Q: The target is a STAS domain-containing protein from Streptomyces, possibly just one domain of it: MSTSRGPAPVAEGDHSFFAYDDDTEWADVVLRSVHAGLGSGRRVLCDVDAKPTGVVLDVLRSGGIDVTAAQEGGRLRVATSGGFFRRHLPFDPDRVIPLVRAACAEAIADGFAGLTVLEDKSWCARGVPGAERLLEYELRLDREVYADLPVTGLCMFDRRVVPARLAGLLSGAHHSAVSATAEPEPRPFTVSALRDGAGVRLSGSADLDSRSDLAAALAAITGIPGPTVQLDLTHATFIDAEAVAALVEATHRLRRQGRRLMLHNPPYSLRRVAQLFPDECGALEVPV

The starting design is a 94-residue minibinder: MYTFEDIFESLKKFRKLLQKSVEKRFDEESKKKLKKVLDKVKEYVEKHKRINKEYFIELLEESGLEEENKEFVKEIMEVSFKNYFEKEEEEEEE

Predicted structure:
């Protein structure tokens, strides 16, 4: 008796992150996640990146799933290379999010309790056009899908091809992570979705060490819909002068779109920079 | 995690920020004194591939700048490089 039928790796309704570095670990998590999704009465979509669909189906059969019956009954669908949501390039969250929502609505209309999505997104490391918008997509999914639809999601990344820095940044954008054999490296900077508004939370330090991570986060927030983007800085421990300048530029970028960037609970370092450079920082908006 | 190129680009942006900040605040003699300090800091960074806090402060103290102007420069240095200096100290201790 193996751990392949152990507890579900993903809680229902979660937007979960899974980084794997061998195919045995991958197969175990995939099997347990499919079992859990089917057992909860959900339609299961399983999109593998570079693996043939036959490999996935064999894993599921070996774990006792009648894949023929599940596929014929519409309970299980398997695709490769973004076949469910990424068929069109460049990758575009504005097109993909409605497709995810529609897939959930279809599952409900067909009598299922909701949707379980297992999606291998290792394609983000292969130069796919639009892949730079993946962080935006993951941040938008929480409010635009998971908050009001019965969707359970497992986002899978092959650590053998996805750079550790990128995997770490993406991990912070998810609600939870599946425990794997290897711990991710500590991150000095993370970005996560807000549950109660259109925006993100920045955590940790925005300095020389995190320049590219901050740039990616600020690029992602331009894609978050709505007239005002909320930026929660409660857990930002330090924001250096160059990072403040990046926030000013992001504020102007949103204003050119007729939108606002609101900074909540700025750290002392940001407030000090604003005191030292009032003309340069005047665009920044902090609610009272 | 950061390269020399990253450090040098941050120094360039710091110099630009500081120059803009002192344009209305410093008279022409004080701007010349500051430029001499910044040029020596740049030479140090080019040679040693890092920004040295103690050397920068030493150059400011020797610059002939008035005390309030030296303190202004030190404050801008702190909001630009505080975490960098702290991380460099930690690495030296290891």

Where do they meet?

A: The binder's first and fourth helices face a target patch with hydrophobic residues (Phe238, Ala241, Val273, Leu276, Phe277) and charged ones (Asp207, Glu242, Arg272, Glu280). All structures and binding effects here are computed predictions, not laboratory measurements. Each variant is compared with the incumbent, the best design so far.

Q: Binder Ile7 grazes target Leu208, while binder Val79 rests against Arg272, Val273 and Leu276 and hydrogen-bonds to Ala241, backbone to backbone. With I7P/V79D, would predicted binding get stronger?

A: No, it would weaken sharply, leaving no reliable pose. Proline may disrupt the first helix, and aspartate puts charge against hydrophobic residues; either could be responsible.

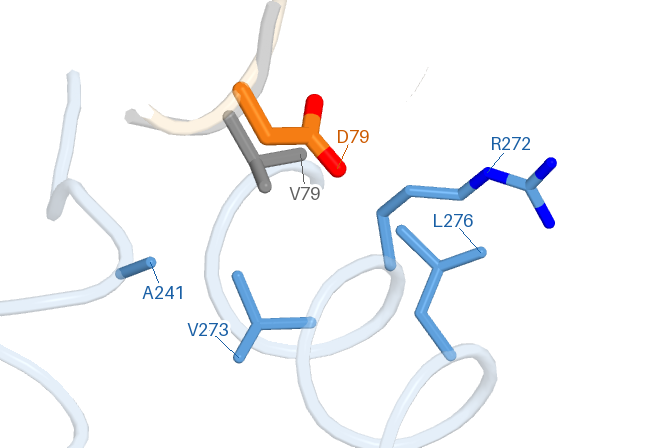
V79D on the earlier pose, near target Ala241, Arg272, Val273 and Leu276, with the old side chain gray, the new orange and target residues blue. In every panel, a dashed line is a polar contact in that particular model; the text follows the consensus of the predictions, so the two can differ.

Q: Binder Leu17 touches target Phe277, and binder Lys20 forms a salt bridge with Glu280. Would dropping L17V/K20M from the panel mean missing a better binder?

A: No, drop it; predicted binding declines steeply, and the placement becomes uncertain. Valine is shorter and methionine uncharged, but their effects can't be separated.

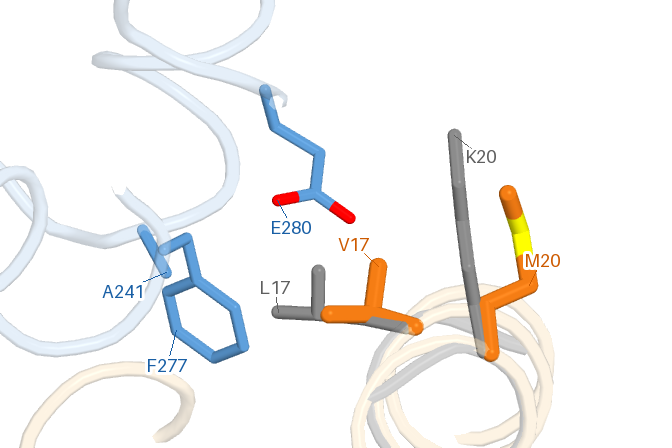
L17V/K20M on the earlier pose, with target Ala241, Phe277 and Glu280.

Q: Binder Phe72 and Glu75 both touch target Leu276, and Glu75 pairs with Arg272. What happens with F72L/E75W?

A: Modelled binding gets much weaker, with no dependable pose. Losing the aromatic ring, losing the charge or adding tryptophan's bulk could each contribute.

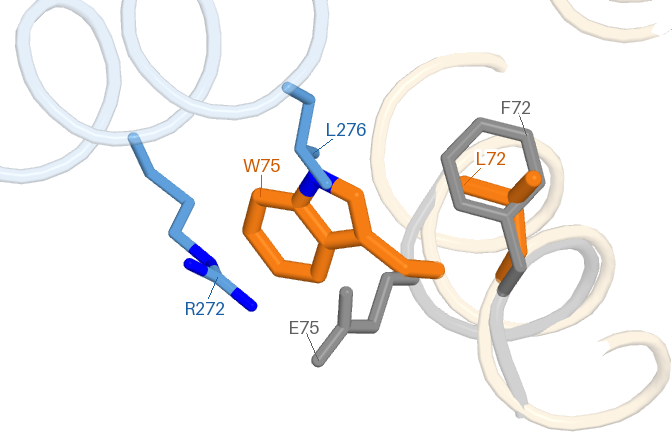
F72L/E75W on the earlier pose, with target Arg272 and Leu276.

Q: Say whether E75A alone, at that same glutamate, hurts or helps.

A: It hurts predicted binding greatly, and no clear pose emerges. Alanine suits helices, so the likely cost is the salt bridge to Arg272 and the contact with Leu276.

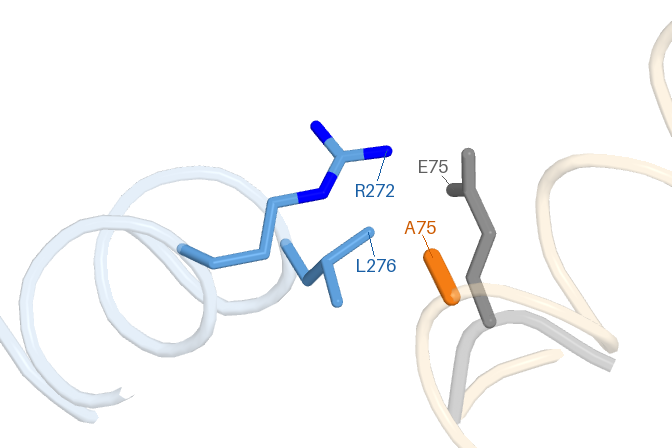
E75A beside target Arg272 and Leu276.

Q: Binder Ser21 lies against target Phe277. Does binding survive S21V intact?

A: No, it is predicted to weaken drastically, without a settled pose. Branched valine may be too bulky so close to the ring.

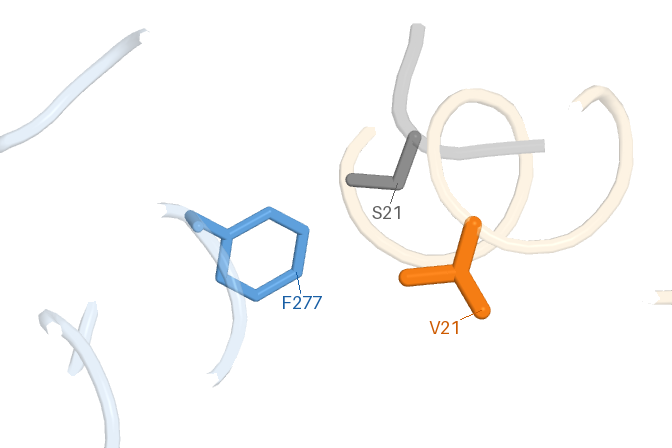
S21V beside target Phe277.

Q: Binder Glu54, in the third helix, has no steady target contact. If the binder carried E54K, would binding get stronger?

A: No, it is expected to weaken, and the pose becomes doubtful. Interface contacts don't explain this.

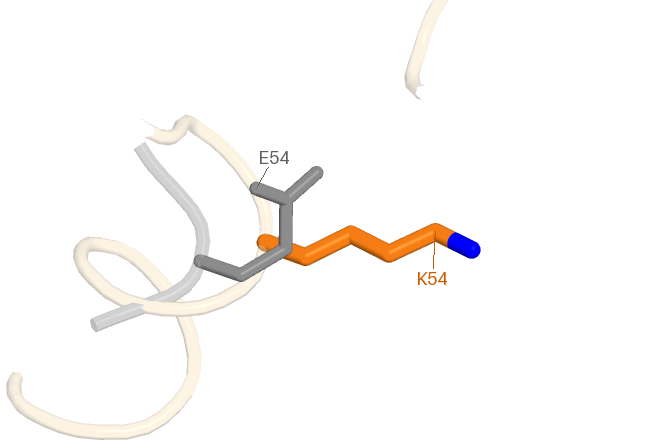
E54K, with no target residue close enough to draw.

Q: Binder Ile76 presses on target Phe277. I'm tempted to skip I76L. Would I miss a better binder?

A: No, computed binding falls steeply, with no trustworthy pose. Leucine is the same size but branches differently, so shape probably matters here.

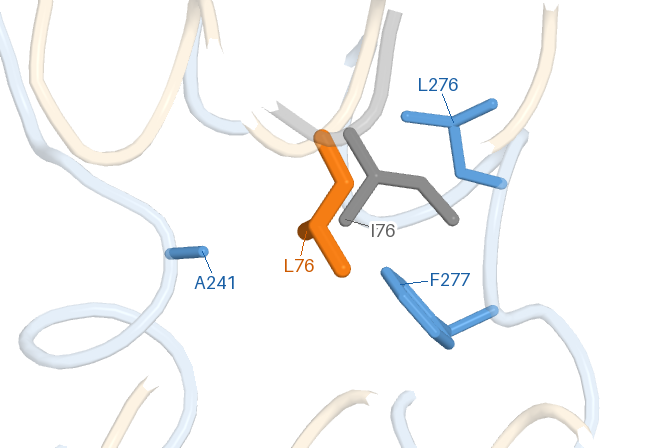
I76L with target Ala241, Leu276 and Phe277.

Q: Binder Ser80 only brushes target Asp240 and Ala241. What happens if we go with S80Q?

A: Predicted binding improves, making this the incumbent. Gln80 lies against Ala241 and hydrogen-bonds to the backbone of Ala241 and Glu242, as well as to Glu242's side chain. Its longer reach apparently brings an amide to partners serine misses.

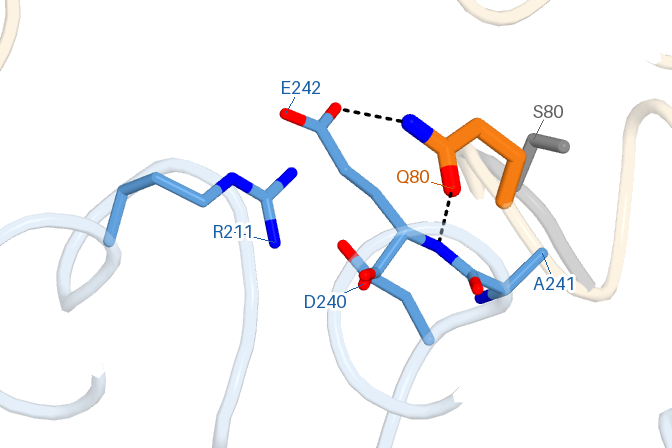
S80Q with target Arg211, Asp240, Ala241 and Glu242.

Q: Binder Asn83 hydrogen-bonds to target Ser205 and Asp207 and touches Phe238. Does N83P hurt or help?

A: It hurts considerably in the prediction, leaving the pose unresolved. Proline can't make those side-chain hydrogen bonds and may strain the helix.

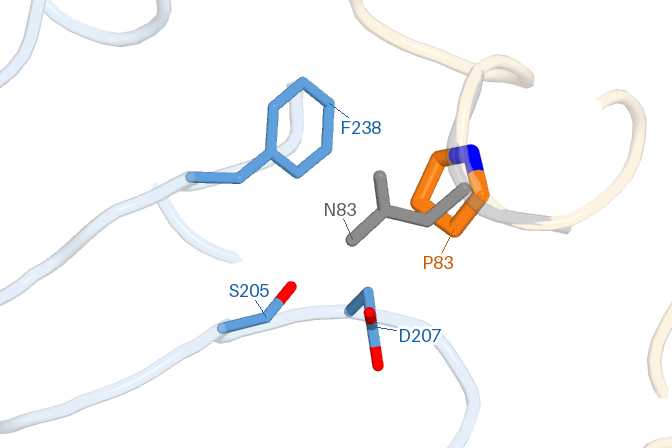
N83P with target Ser205, Asp207 and Phe238.

Q: Binder Gln80 has its new hydrogen bonds, and binder Lys82 leans on target Phe238. Does binding survive Q80P/K82R?

A: No, modelled binding weakens severely, with no convincing pose. Proline removes the amide and could kink the helix, though arginine's share is unknown.

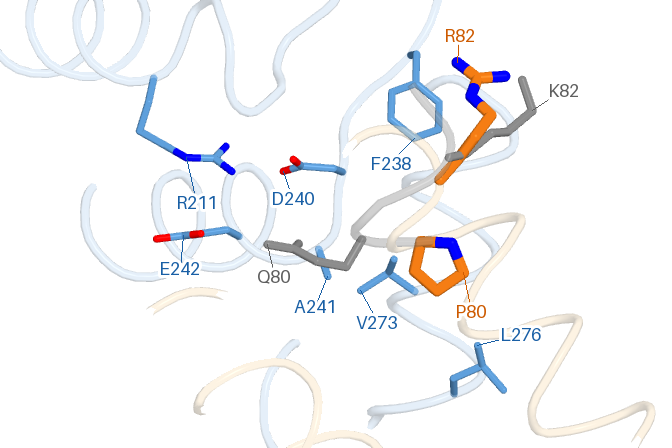
Q80P/K82R with target residues including Phe238, Ala241 and Glu242.

Q: Back to binder Ile76, against target Phe277. Would I76F strengthen binding?

A: No, it would be far weaker by prediction. Phe76 touches Ala241 as well as Phe277, but binder Lys20 loses Glu280 and binder Val79 loses Leu276. The larger ring seems to displace other contacts.

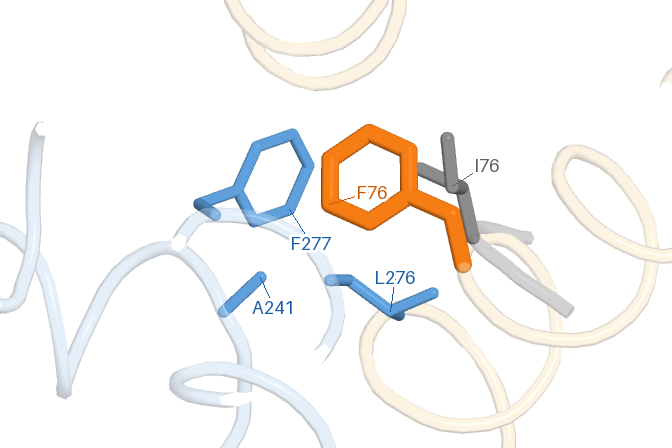
I76F with target Ala241, Leu276 and Phe277.

Q: Binder Ile76 meets target Phe277, and the incumbent's Val79 touches Val273 and Leu276. Would dropping I76F/V79L mean missing a better binder?

A: No, it is predicted to bind about the same, so the incumbent stays. Phe76 again touches Ala241 and Phe277, while Leu79 contacts Ser269, Arg272 and Val273. Binder Lys24 gains a salt bridge to Asp279, but Lys20 loses its own, Leu17 leaves Phe277 and Asn83 no longer packs against Asp207. Given I76F's result alone, leucine appears to compensate.

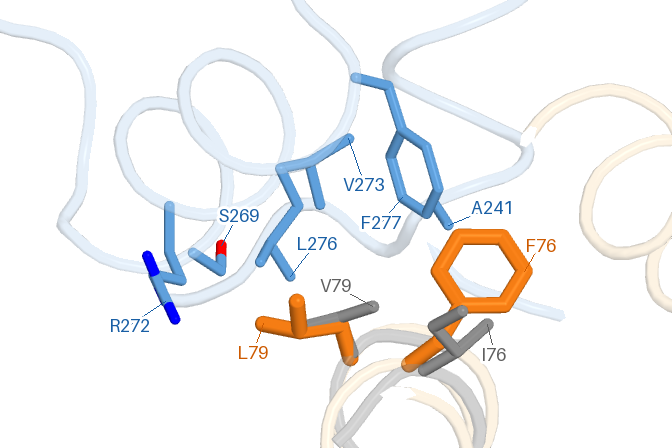
I76F/V79L with target Ala241, Ser269, Arg272, Val273, Leu276 and Phe277.

Q: Binder Val79 still touches target Val273 and Leu276, and binder Asn83 bonds to Ser205 and Asp207. What happens with V79L/N83P?

A: Computed binding improves, and both mutations join Gln80 in the incumbent. Leu79 keeps the backbone bond to Ala241 and fits against Ser269, Arg272 and Val273. Pro83 rests on Asp207 and Phe238 without asparagine's hydrogen bonds, and binder Glu75 loses Leu276. Since N83P alone fares poorly, leucine's longer reach may anchor an arrangement that accommodates proline. V79L is untested alone.

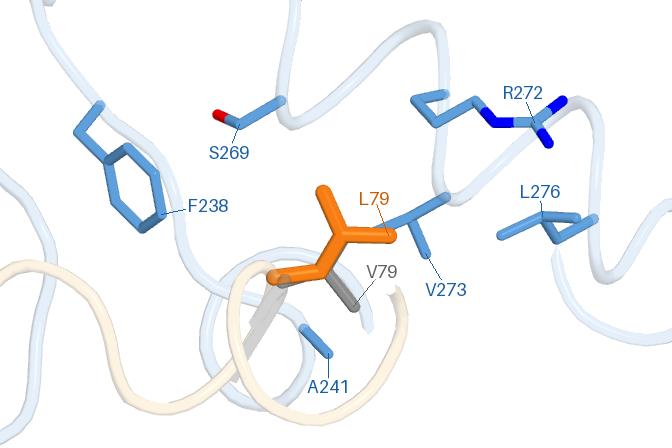
V79L with target Phe238, Ala241, Ser269, Arg272, Val273 and Leu276.

Q: Binder Leu17 sits against target Phe277. Say whether L17R hurts or helps.

A: It hurts predicted binding greatly. Arg17 keeps Phe277, reaches Ala241 and forms salt bridges with Glu242 and Glu280, but binder Gln80 loses its bond to Ala241's backbone. The new bridges may not repay that loss and the cost of burying a charge.

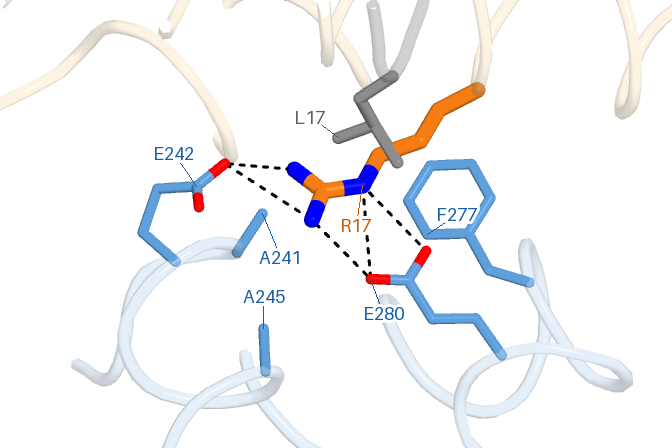
L17R with target Ala241, Glu242, Ala245, Phe277 and Glu280.

Q: Binder Ser21 also touches target Phe277. Does binding survive S21G intact?

A: Yes, and the prediction improves, so this becomes the incumbent. Gly21 hardly contacts the ring. Together with valine's result, that suggests Phe277 needs room here.

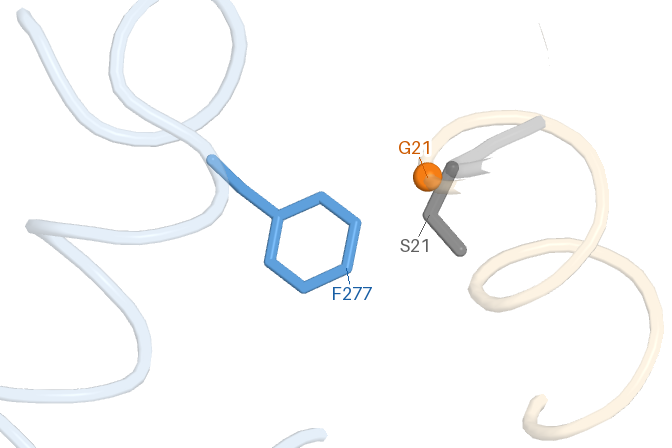
S21G beside target Phe277.

Q: Binder Gln80 hydrogen-bonds to target Ala241 and Glu242. If the binder carried Q80W, would binding get stronger?

A: No, it is expected to weaken. Trp80 covers both residues but loses the hydrogen bonds, so polar pairing probably counts for more than bulk.

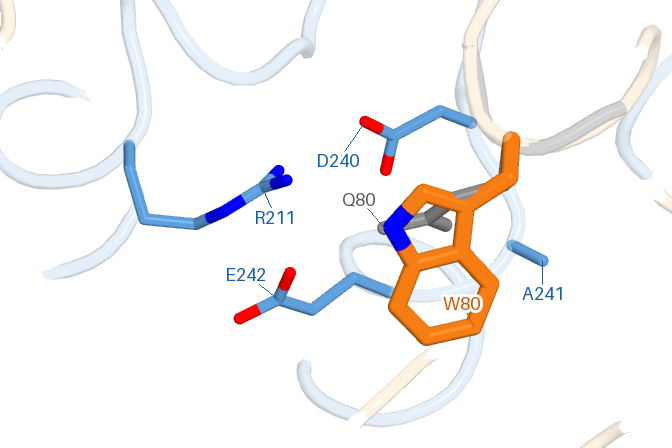
Q80W with target Arg211, Asp240, Ala241 and Glu242.

Q: Binder Leu17 touches target Phe277, and binder Glu75 pairs with Arg272. If I drop L17V/E75I, do I miss a better binder?

A: No, predicted binding declines sharply, with no reliable pose. Losing the salt bridge fits the other Glu75 results, but the shorter Val17 may contribute too.

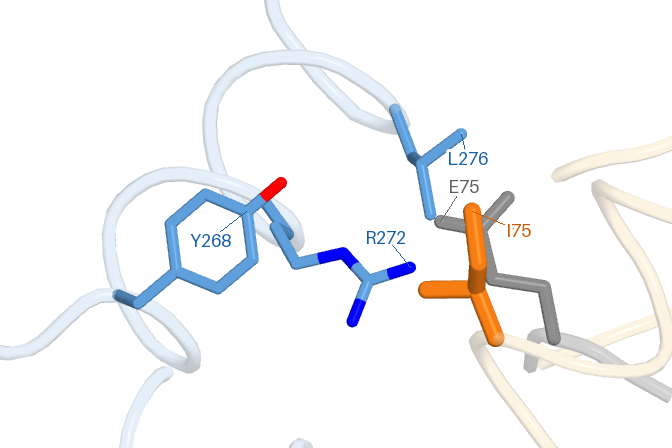
E75I with target Tyr268, Arg272 and Leu276.

Q: Which design comes out best overall?

A: The one carrying S21G/V79L/S80Q/N83P, predicted to bind far better than the start, with a confidently modelled interface: MYTFEDIFESLKKFRKLLQKGVEKRFDEESKKKLKKVLDKVKEYVEKHKRINKEYFIELLEESGLEEENKEFVKEIMELQFKPYFEKEEEEEEE

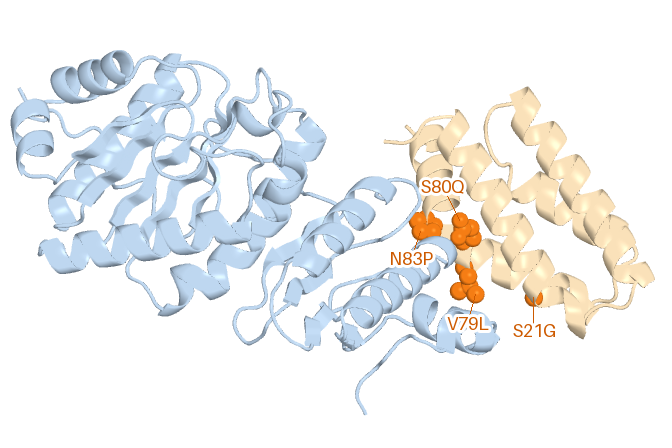
The final complex, with the target pale blue, the binder pale orange and side chains that differ from the start as orange spheres.

Q: What does this target want from a binder?

A: The predictions favor a closely fitted fourth helix: Glu75 to pair with target Arg272, Ile76 against Phe277, Leu79 against Ser269, Arg272 and Val273, and Gln80 to hydrogen-bond with Ala241 and Glu242. Pro83 is favored only alongside Leu79. On the first helix, they favor hydrophobic Leu17 beside Phe277 and glycine at 21 to leave that ring space.

Other contacts persist with little or no separate testing: binder Tyr2 and Tyr84 on Leu208, Ser10 and Lys13 on Glu242, Lys20 on Glu280, Lys82 on Phe238 and Lys87 on Asp209.

The predictions argue against removing the acid at 75, reshaping Ile76 on its own, or placing arginine at 17, valine at 21 or tryptophan at 80. Here, shape and well-placed polar groups appear to matter more than extra contact.